User: The target is an ABC transporter domain-containing protein from Erysipelotrichaceae, possibly just one domain: MIFDHVNLNVSQGEKIVIEGESGKGKSTLMKVIAGLYAPTKGTILYKDPLSISYVPQDPSLFTGTILENIRMGNGCAGKQAIEEAAKKAGLHEWIESLPHSYDTHLDVLGKQNLSQGQMQRIAIARALLRKADLYLFDEITSALDPVTENKILDTIESMDGAVLLISHKENVLARFDRKIRI
The starting design is a 92-residue minibinder: QKKKAFALKNKDGKTFLVMVKYKDSKGKDRYQLIILNKKGEILEMQSGLSKEELKNILKVSSNFSKDDDKKLEELFKEPESYEDPKEVIKNL

Predicted structure:
Amino acid sequence: MIFDHVNLNVSQGEKIVIEGESGKGKSTLMKVIAGLYAPTKGTILYKDPLSISYVPQDPSLFTGTILENIRMGNGCAGKQAIEEAAKKAGLHEWIESLPHSYDTHLDVLGKQNLSQGQMQRIAIARALLRKADLYLFDEITSALDPVTENKILDTIESMDGAVLLISHKENVLARFDRKIRI
Amino acid sequence: QKKKAFALKNKDGKTFLVMVKYKDSKGKDRYQLIILNKKGEILEMQSGLSKEELKNILKVSSNFSKDDDKKLEELFKEPESYEDPKEVIKNL
Repeated sequence: MIFDHVNLNVSQGEKIVIEGESGKGKSTLMKVIAGLYAPTKGTILYKDPLSISYVPQDPSLFTGTILENIRMGNGCAGKQAIEEAAKKAGLHEWIESLPHSYDTHLDVLGKQNLSQGQMQRIAIARALLRKADLYLFDEITSALDPVTENKILDTIESMDGAVLLISHKENVLARFDRKIRI
Repeated sequence: QKKKAFALKNKDGKTFLVMVKYKDSKGKDRYQLIILNKKGEILEMQSGLSKEELKNILKVSSNFSKDDDKKLEELFKEPESYEDPKEVIKNL
């Protein structure tokens, strides 16, 4: 068991979707679970040691190359590990289609050449590289087409860490046995 | 108990990295890295980091300097550190 809250328990490797209409309330819950806010009800009991990775709906990209942006998940990671994370995030073919591949500077690409879905997948690759015990994903497939979304959901199902995924999309909800409405 | 934190402005000039030291349930030092925009909105967070893991991430993402390294070493010496992330970045 990774953590225990009065109304929410998560076991190691468990994949849980959090459903509902209140985006602000769900994001607050993610921040409470991440230890950023004190809980207003109950207590949160973590198994120790616990590593957490939180990825918001609109992830931040940093000045630098695609390689450097993915390496933010694990500063010691070599190029091979970064490429493997990008493959699992469905990015590798797109990156290799670029003239400079992983050495492409994101500021050179500009926003007109970088879709929201590509930004989401860069952040997913970063999170995969972290290899945390618990991932908190806030609508991270919201800008993805169904085929790409299914690839990301396949990756999530294969991850060793536990995953709490916030989504309102029916395709996402249909993929998970354990769903929690808060 | 009021905790102290260390903060840096990221290379993009628009985001801030806030580092918080805490003890896990076994008493081992762990670190949380919080990335905020100027409004104090959380853009990303990682926790359960070792000292080395934190240093390696900071060197990729920030305008990390020798002065910052010295300040980070001071954070590593604190028993625990934390302030509200929004309060830490107000003067950066």
Where do they meet?

Expert: Binder strand 4 pairs with the target strand carrying Ile52 and Tyr54. Around it, the target offers nonpolar Ala34, Leu36, Pro49, Phe62 and Met72, acidic Asp48, and basic Arg126 and Arg130. All structures and binding outcomes here come from computation, not experiment. Each round mutates the reference, the best binder so far, and only improvements carry forward.

User: Predict the consequence of D24L/M45H/L49Y for target engagement.

Expert: Probably much weaker engagement. Binder Met45 normally rests against target Ala34, Leu36, Ile52 and Tyr54, a patch that may suit polar histidine poorly. No reliable pose emerges, however, and the other mutations could contribute.

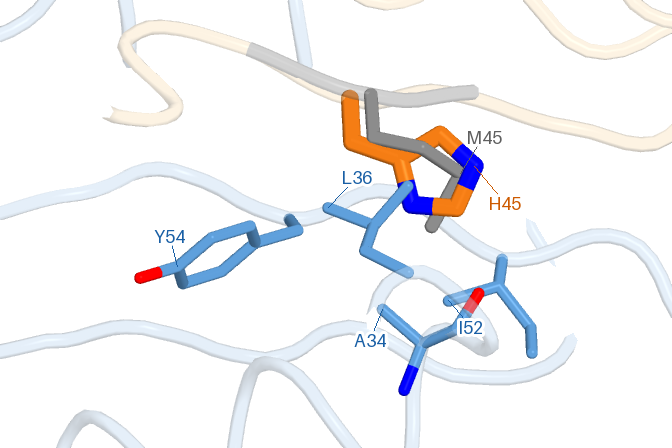
M45H beside target Ala34, Leu36, Ile52 and Tyr54, with the old side chain gray, the new orange and target residues blue. Only one of the repeated predictions is pictured each time, with dashes for its possible hydrogen bonds; some don't hold up in repeat predictions, and the text doesn't count them.

User: Weaker or stronger: the binder with D12E/K26A/E53I?

Expert: Weaker, by prediction. Binder position 26 loses its backbone hydrogen bond to target Asp48, and position 53 drifts from target Arg130 toward Met72 and Gly73. The pose shifts, pulling binder Ile35 off target Phe62.

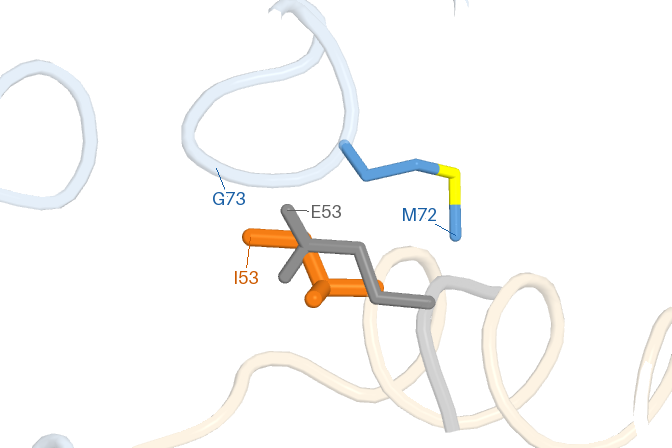
E53I near target Met72 and Gly73, with the old binder overlaid on the new pose.

User: Could I34V/E44K weaken the interaction?

Expert: Yes, it likely weakens it greatly, leaving no dependable pose. Lysine reverses the charge that pairs binder Glu44 with target Arg126, suggesting repulsion, while valine shortens the side chain meeting target Leu36.

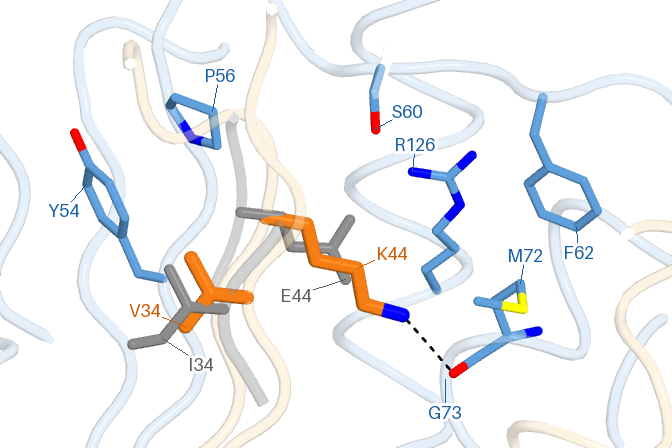
E44K and I34V with target Tyr54, Phe62, Met72 and Arg126.

User: True or false: S25E/Q46E strengthens binding.

Expert: False; predicted binding gets far weaker. Binder Glu25 replaces a hydrogen bond to target Asp48 with a neighboring like charge. Binder Glu46 gains a salt bridge to target Arg130 but cannot donate glutamine's hydrogen bond to the Met72 backbone. Either cost might outweigh the bridge.

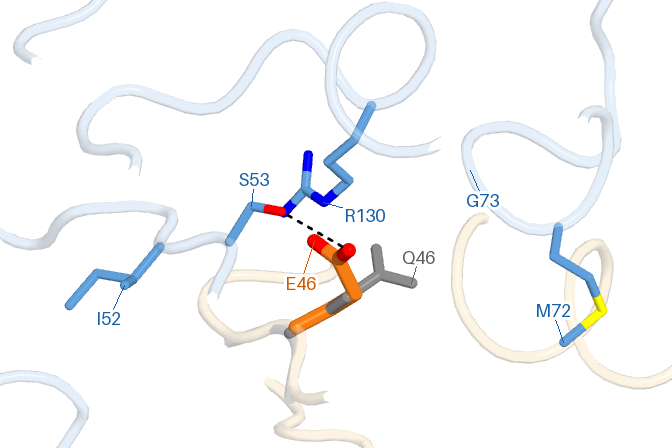
Q46E among target Ser53, Met72 and Arg130.

User: Explain briefly how N10A/D12H/M45Y changes binding.

Expert: It erodes predicted binding. Binder Tyr45 keeps methionine's partners and adds a hydrogen bond to the target Ala34 backbone, while the loop mutations involve only glancing contacts. These contacts don't explain the decline.

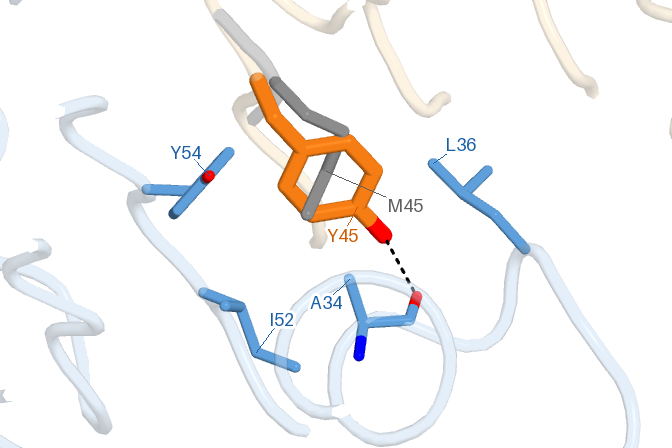
M45Y against target Ala34, Leu36, Ile52 and Tyr54.

User: Might the L43Y/M45F variant bind more poorly?

Expert: Yes, poorer binding is expected. Binder Tyr43 still meets target Ser60, and binder Phe45 retains methionine's partners. Perhaps a flexible chain fits that patch better than a rigid ring, though neither mutation appears alone.

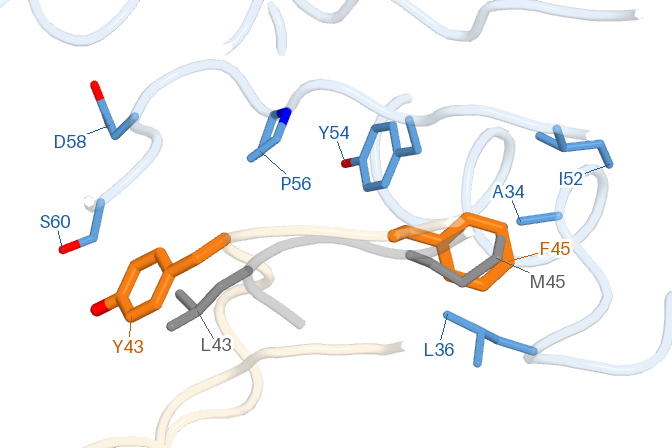
M45F and L43Y with target Leu36, Ile52, Tyr54 and Ser60.

User: What does D24G/R30K do to target engagement?

Expert: It probably weakens it. Binder Gly24 removes a like charge near target Asp48 but also most of the packing there, and binder Lys30 loses a faint contact with target Pro49. Glycine may also loosen its strand.

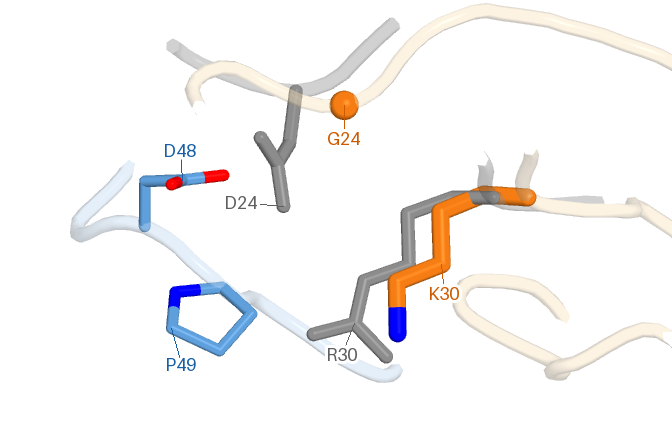
D24G and R30K near target Asp48 and Pro49.

User: Is the binder weaker or stronger with Q32R/G48P?

Expert: Much weaker in the prediction, with no trustworthy pose. Binder Gln32 normally hydrogen-bonds to the target Ala34 backbone, which arginine may not reproduce. Proline, lacking a backbone NH, could also distort the binder's pairing strand.

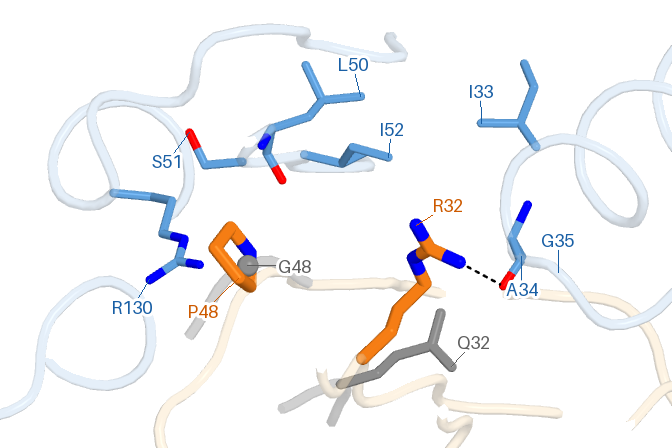
Q32R and G48P with target Ala34, Leu50, Ser51 and Arg130.

User: Could G48I/S61A/Y82H weaken the interaction?

Expert: Yes, it likely does. Binder Ile48 gains packing against target Leu50 and Ser51, but binder Ala61 only grazes target Met72, and a light touch from position 82 on target Leu36 disappears. The added packing apparently cannot compensate.

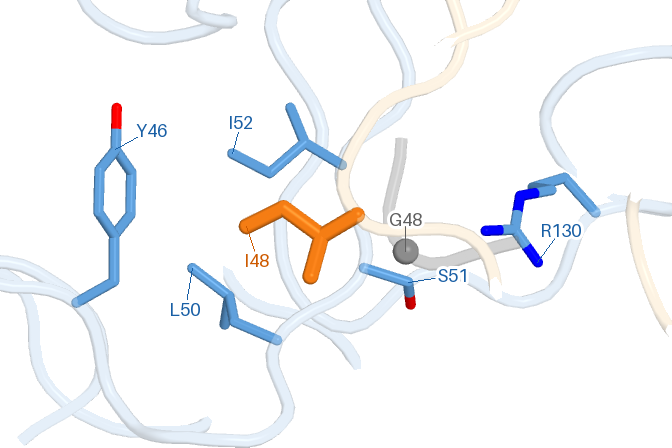
G48I beside target Leu50, Ser51 and Arg130.

User: True or false: M45T/I57W strengthens binding.

Expert: False; modelled binding falls sharply. Binder Thr45 keeps its hold on target Tyr54 but no longer reaches Ala34, Leu36 or Ile52. Binder Trp57 adds a hydrogen bond to the target Met72 backbone, yet nearby helix contacts slip. Lost nonpolar coverage and added bulk may both matter.

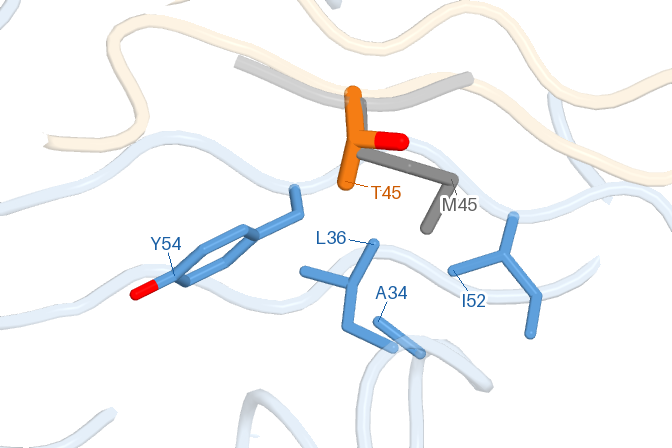
M45T facing target Ala34, Leu36, Ile52 and Tyr54.

User: How does R30Y/S61V/K86R change binding?

Expert: It boosts predicted binding, and this becomes the reference. Binder Tyr30 settles against target Pro49, which arginine only brushes. Binder Val61 reaches target Phe62 as well as Met72, while binder Arg86 skims target Leu36 and Tyr37. Fuller nonpolar packing is a plausible cause, though no single mutation can take credit.

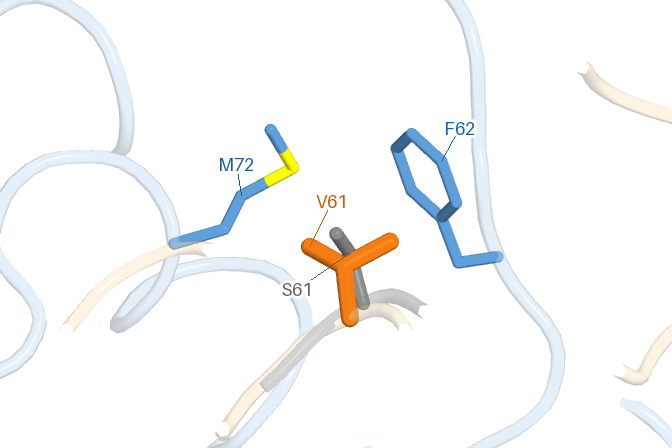
S61V beside target Phe62 and Met72.

User: Might Q46N/L49I/R86M be expected to bind more poorly?

Expert: Yes, it should bind less well. The shorter binder Asn46 hydrogen-bonds to target Ser53 instead of Arg130, and binder Ile49 largely withdraws from that arginine. This may outweigh binder Met86's new packing on target Leu36 and Tyr37.

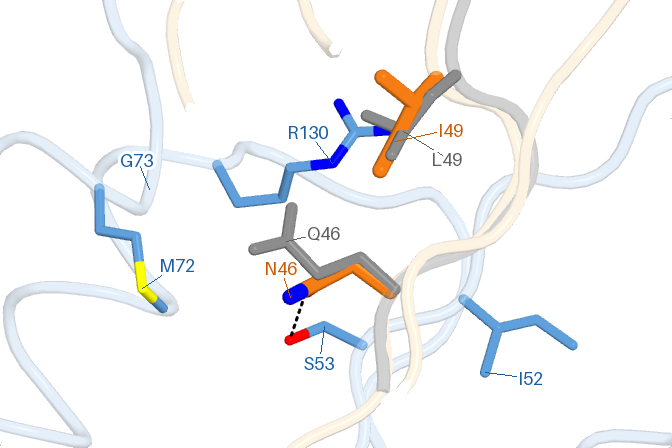
Q46N and L49I near target Ser53, Met72 and Arg130.

User: Predict how D24L/I35L/L49F affects engagement.

Expert: Probably weaker engagement. Binder Leu24 lies against target Asp48 and Pro49, and the other mutated positions keep their partners. Binder Gln46, however, loses its hydrogen bond to target Arg130, a possible indirect cost.

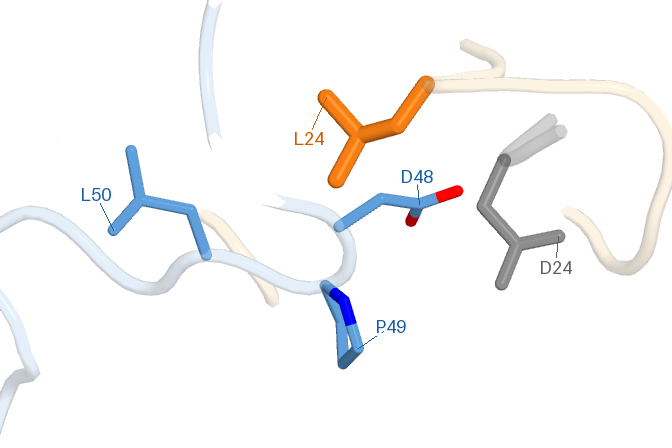
D24L beside target Asp48, Pro49 and Leu50.

User: Weaker or stronger: the binder with S25K/E44D?

Expert: Stronger, by prediction, so both mutations join the reference. Binder Lys25 trades serine's side-chain hydrogen bond for packing on target Asp48, keeping the backbone bond. Binder Asp44 preserves the salt bridge to target Arg126 and now packs there too, while binder Ile35 and Gln46 gain contacts with target Met72. Complementary charge and a closer fit may both help.

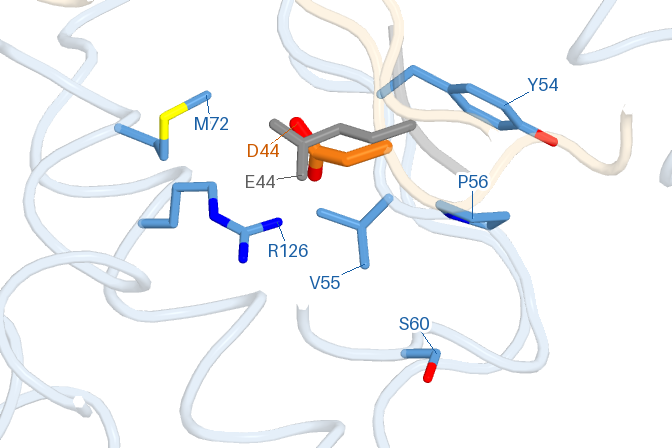
E44D with target Tyr54, Met72 and Arg126.

User: Could D44F/P85L/I89L weaken the interaction?

Expert: Yes, that is the prediction. Binder Phe44 lies against target Met72 and Arg126 but forfeits the salt bridge. Binder Leu85 gains contacts with target Leu36 and Tyr37, seemingly too little to replace the charge pair.

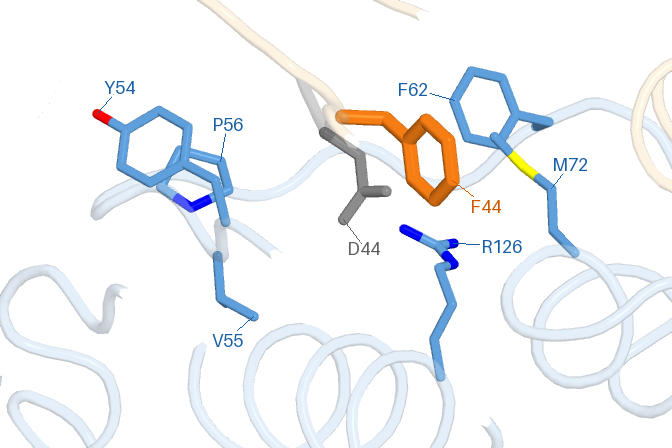
D44F among target Phe62, Met72 and Arg126.

User: True or false: D24K/S47Y/N56I strengthens binding.

Expert: False; computed binding is far weaker. Binder Lys24 gains a salt bridge to target Asp48 and binder Tyr47 packs against target Ile52, but binder Ile56 loses target Cys76. Contacts with target Met72 and Leu36 also drop away, suggesting that local gains unsettle the central fit.

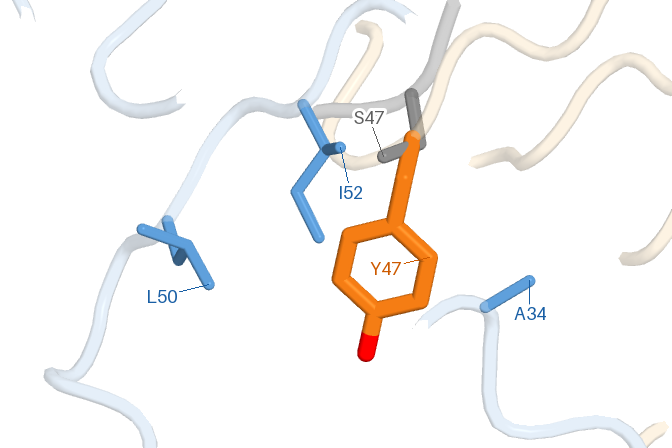
S47Y near target Ala34, Leu50 and Ile52.

User: Explain briefly what Q46N/V60R does to binding.

Expert: It erodes modelled binding. Binder Asn46 exchanges hydrogen bonds to target Met72 and Arg130 for one to Ser53. Binder Arg60 bonds to the target Gly75 backbone but brings positive charge beside target Arg71. Either change could be responsible.

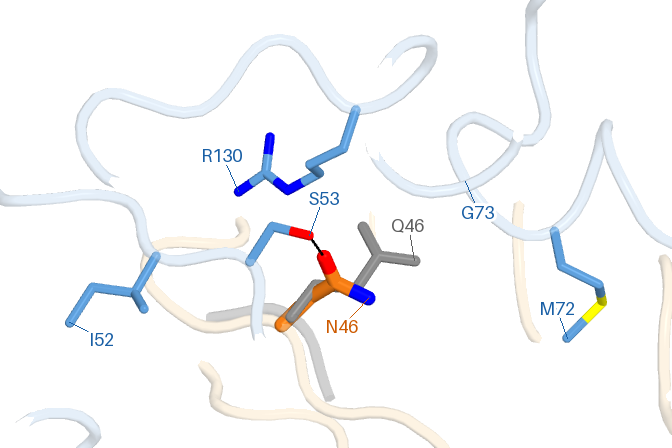
Q46N among target Ser53, Met72 and Arg130.

User: Might the T15R/Q46N/G48A variant bind more poorly?

Expert: Yes, far poorer binding is expected. Binder Asn46 again turns to target Ser53, and binder Ala48 loses glycine's backbone hydrogen bond to target Arg130. A looser hold on that arginine may outweigh binder Arg15's new bond to the target Leu61 backbone.

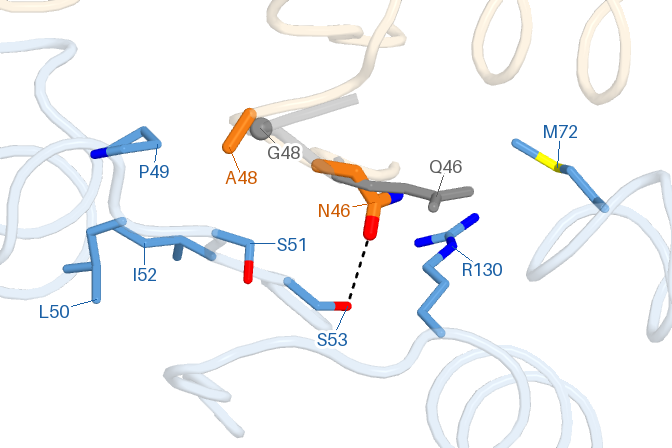
Q46N and G48A with target Ser51, Ser53, Met72 and Arg130.

User: Which design is best overall?

Expert: The one carrying S25K/R30Y/E44D/S61V/K86R, predicted to bind far better than the start: QKKKAFALKNKDGKTFLVMVKYKDKKGKDYYQLIILNKKGEILDMQSGLSKEELKNILKVVSNFSKDDDKKLEELFKEPESYEDPREVIKNL

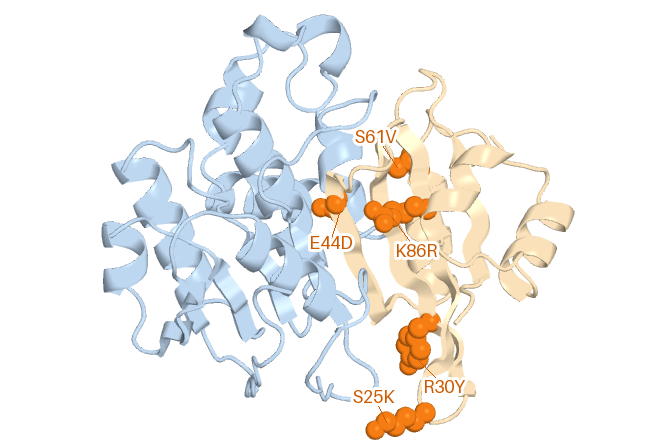
The final complex, with the target pale blue, the binder pale orange and side chains that differ from the start as orange spheres.

User: What does this target want from a binder?

Expert: The predictions favor a strand paired with target Tyr54 and Ile52 through binder positions 45 and 47. Along it, they favor an acid at 44 for target Arg126, flexible methionine at 45 for the nonpolar patch, glutamine at 46 to span target Met72 and Arg130, small residues at 47 and 48, and leucine at 49.

Around that strand, they favor binder Val61, Ile35 and Ile57 over the target's Phe62 and Met72 surface, binder Tyr30 on target Pro49, and binder Lys25 beside target Asp48.

They disfavor losing the acid at 44, placing rings or short polar residues at 45, shortening 46, crowding the strand, and adding like charges near target Asp48 or Arg71. Because the mutations come in groups, each preference remains an inference.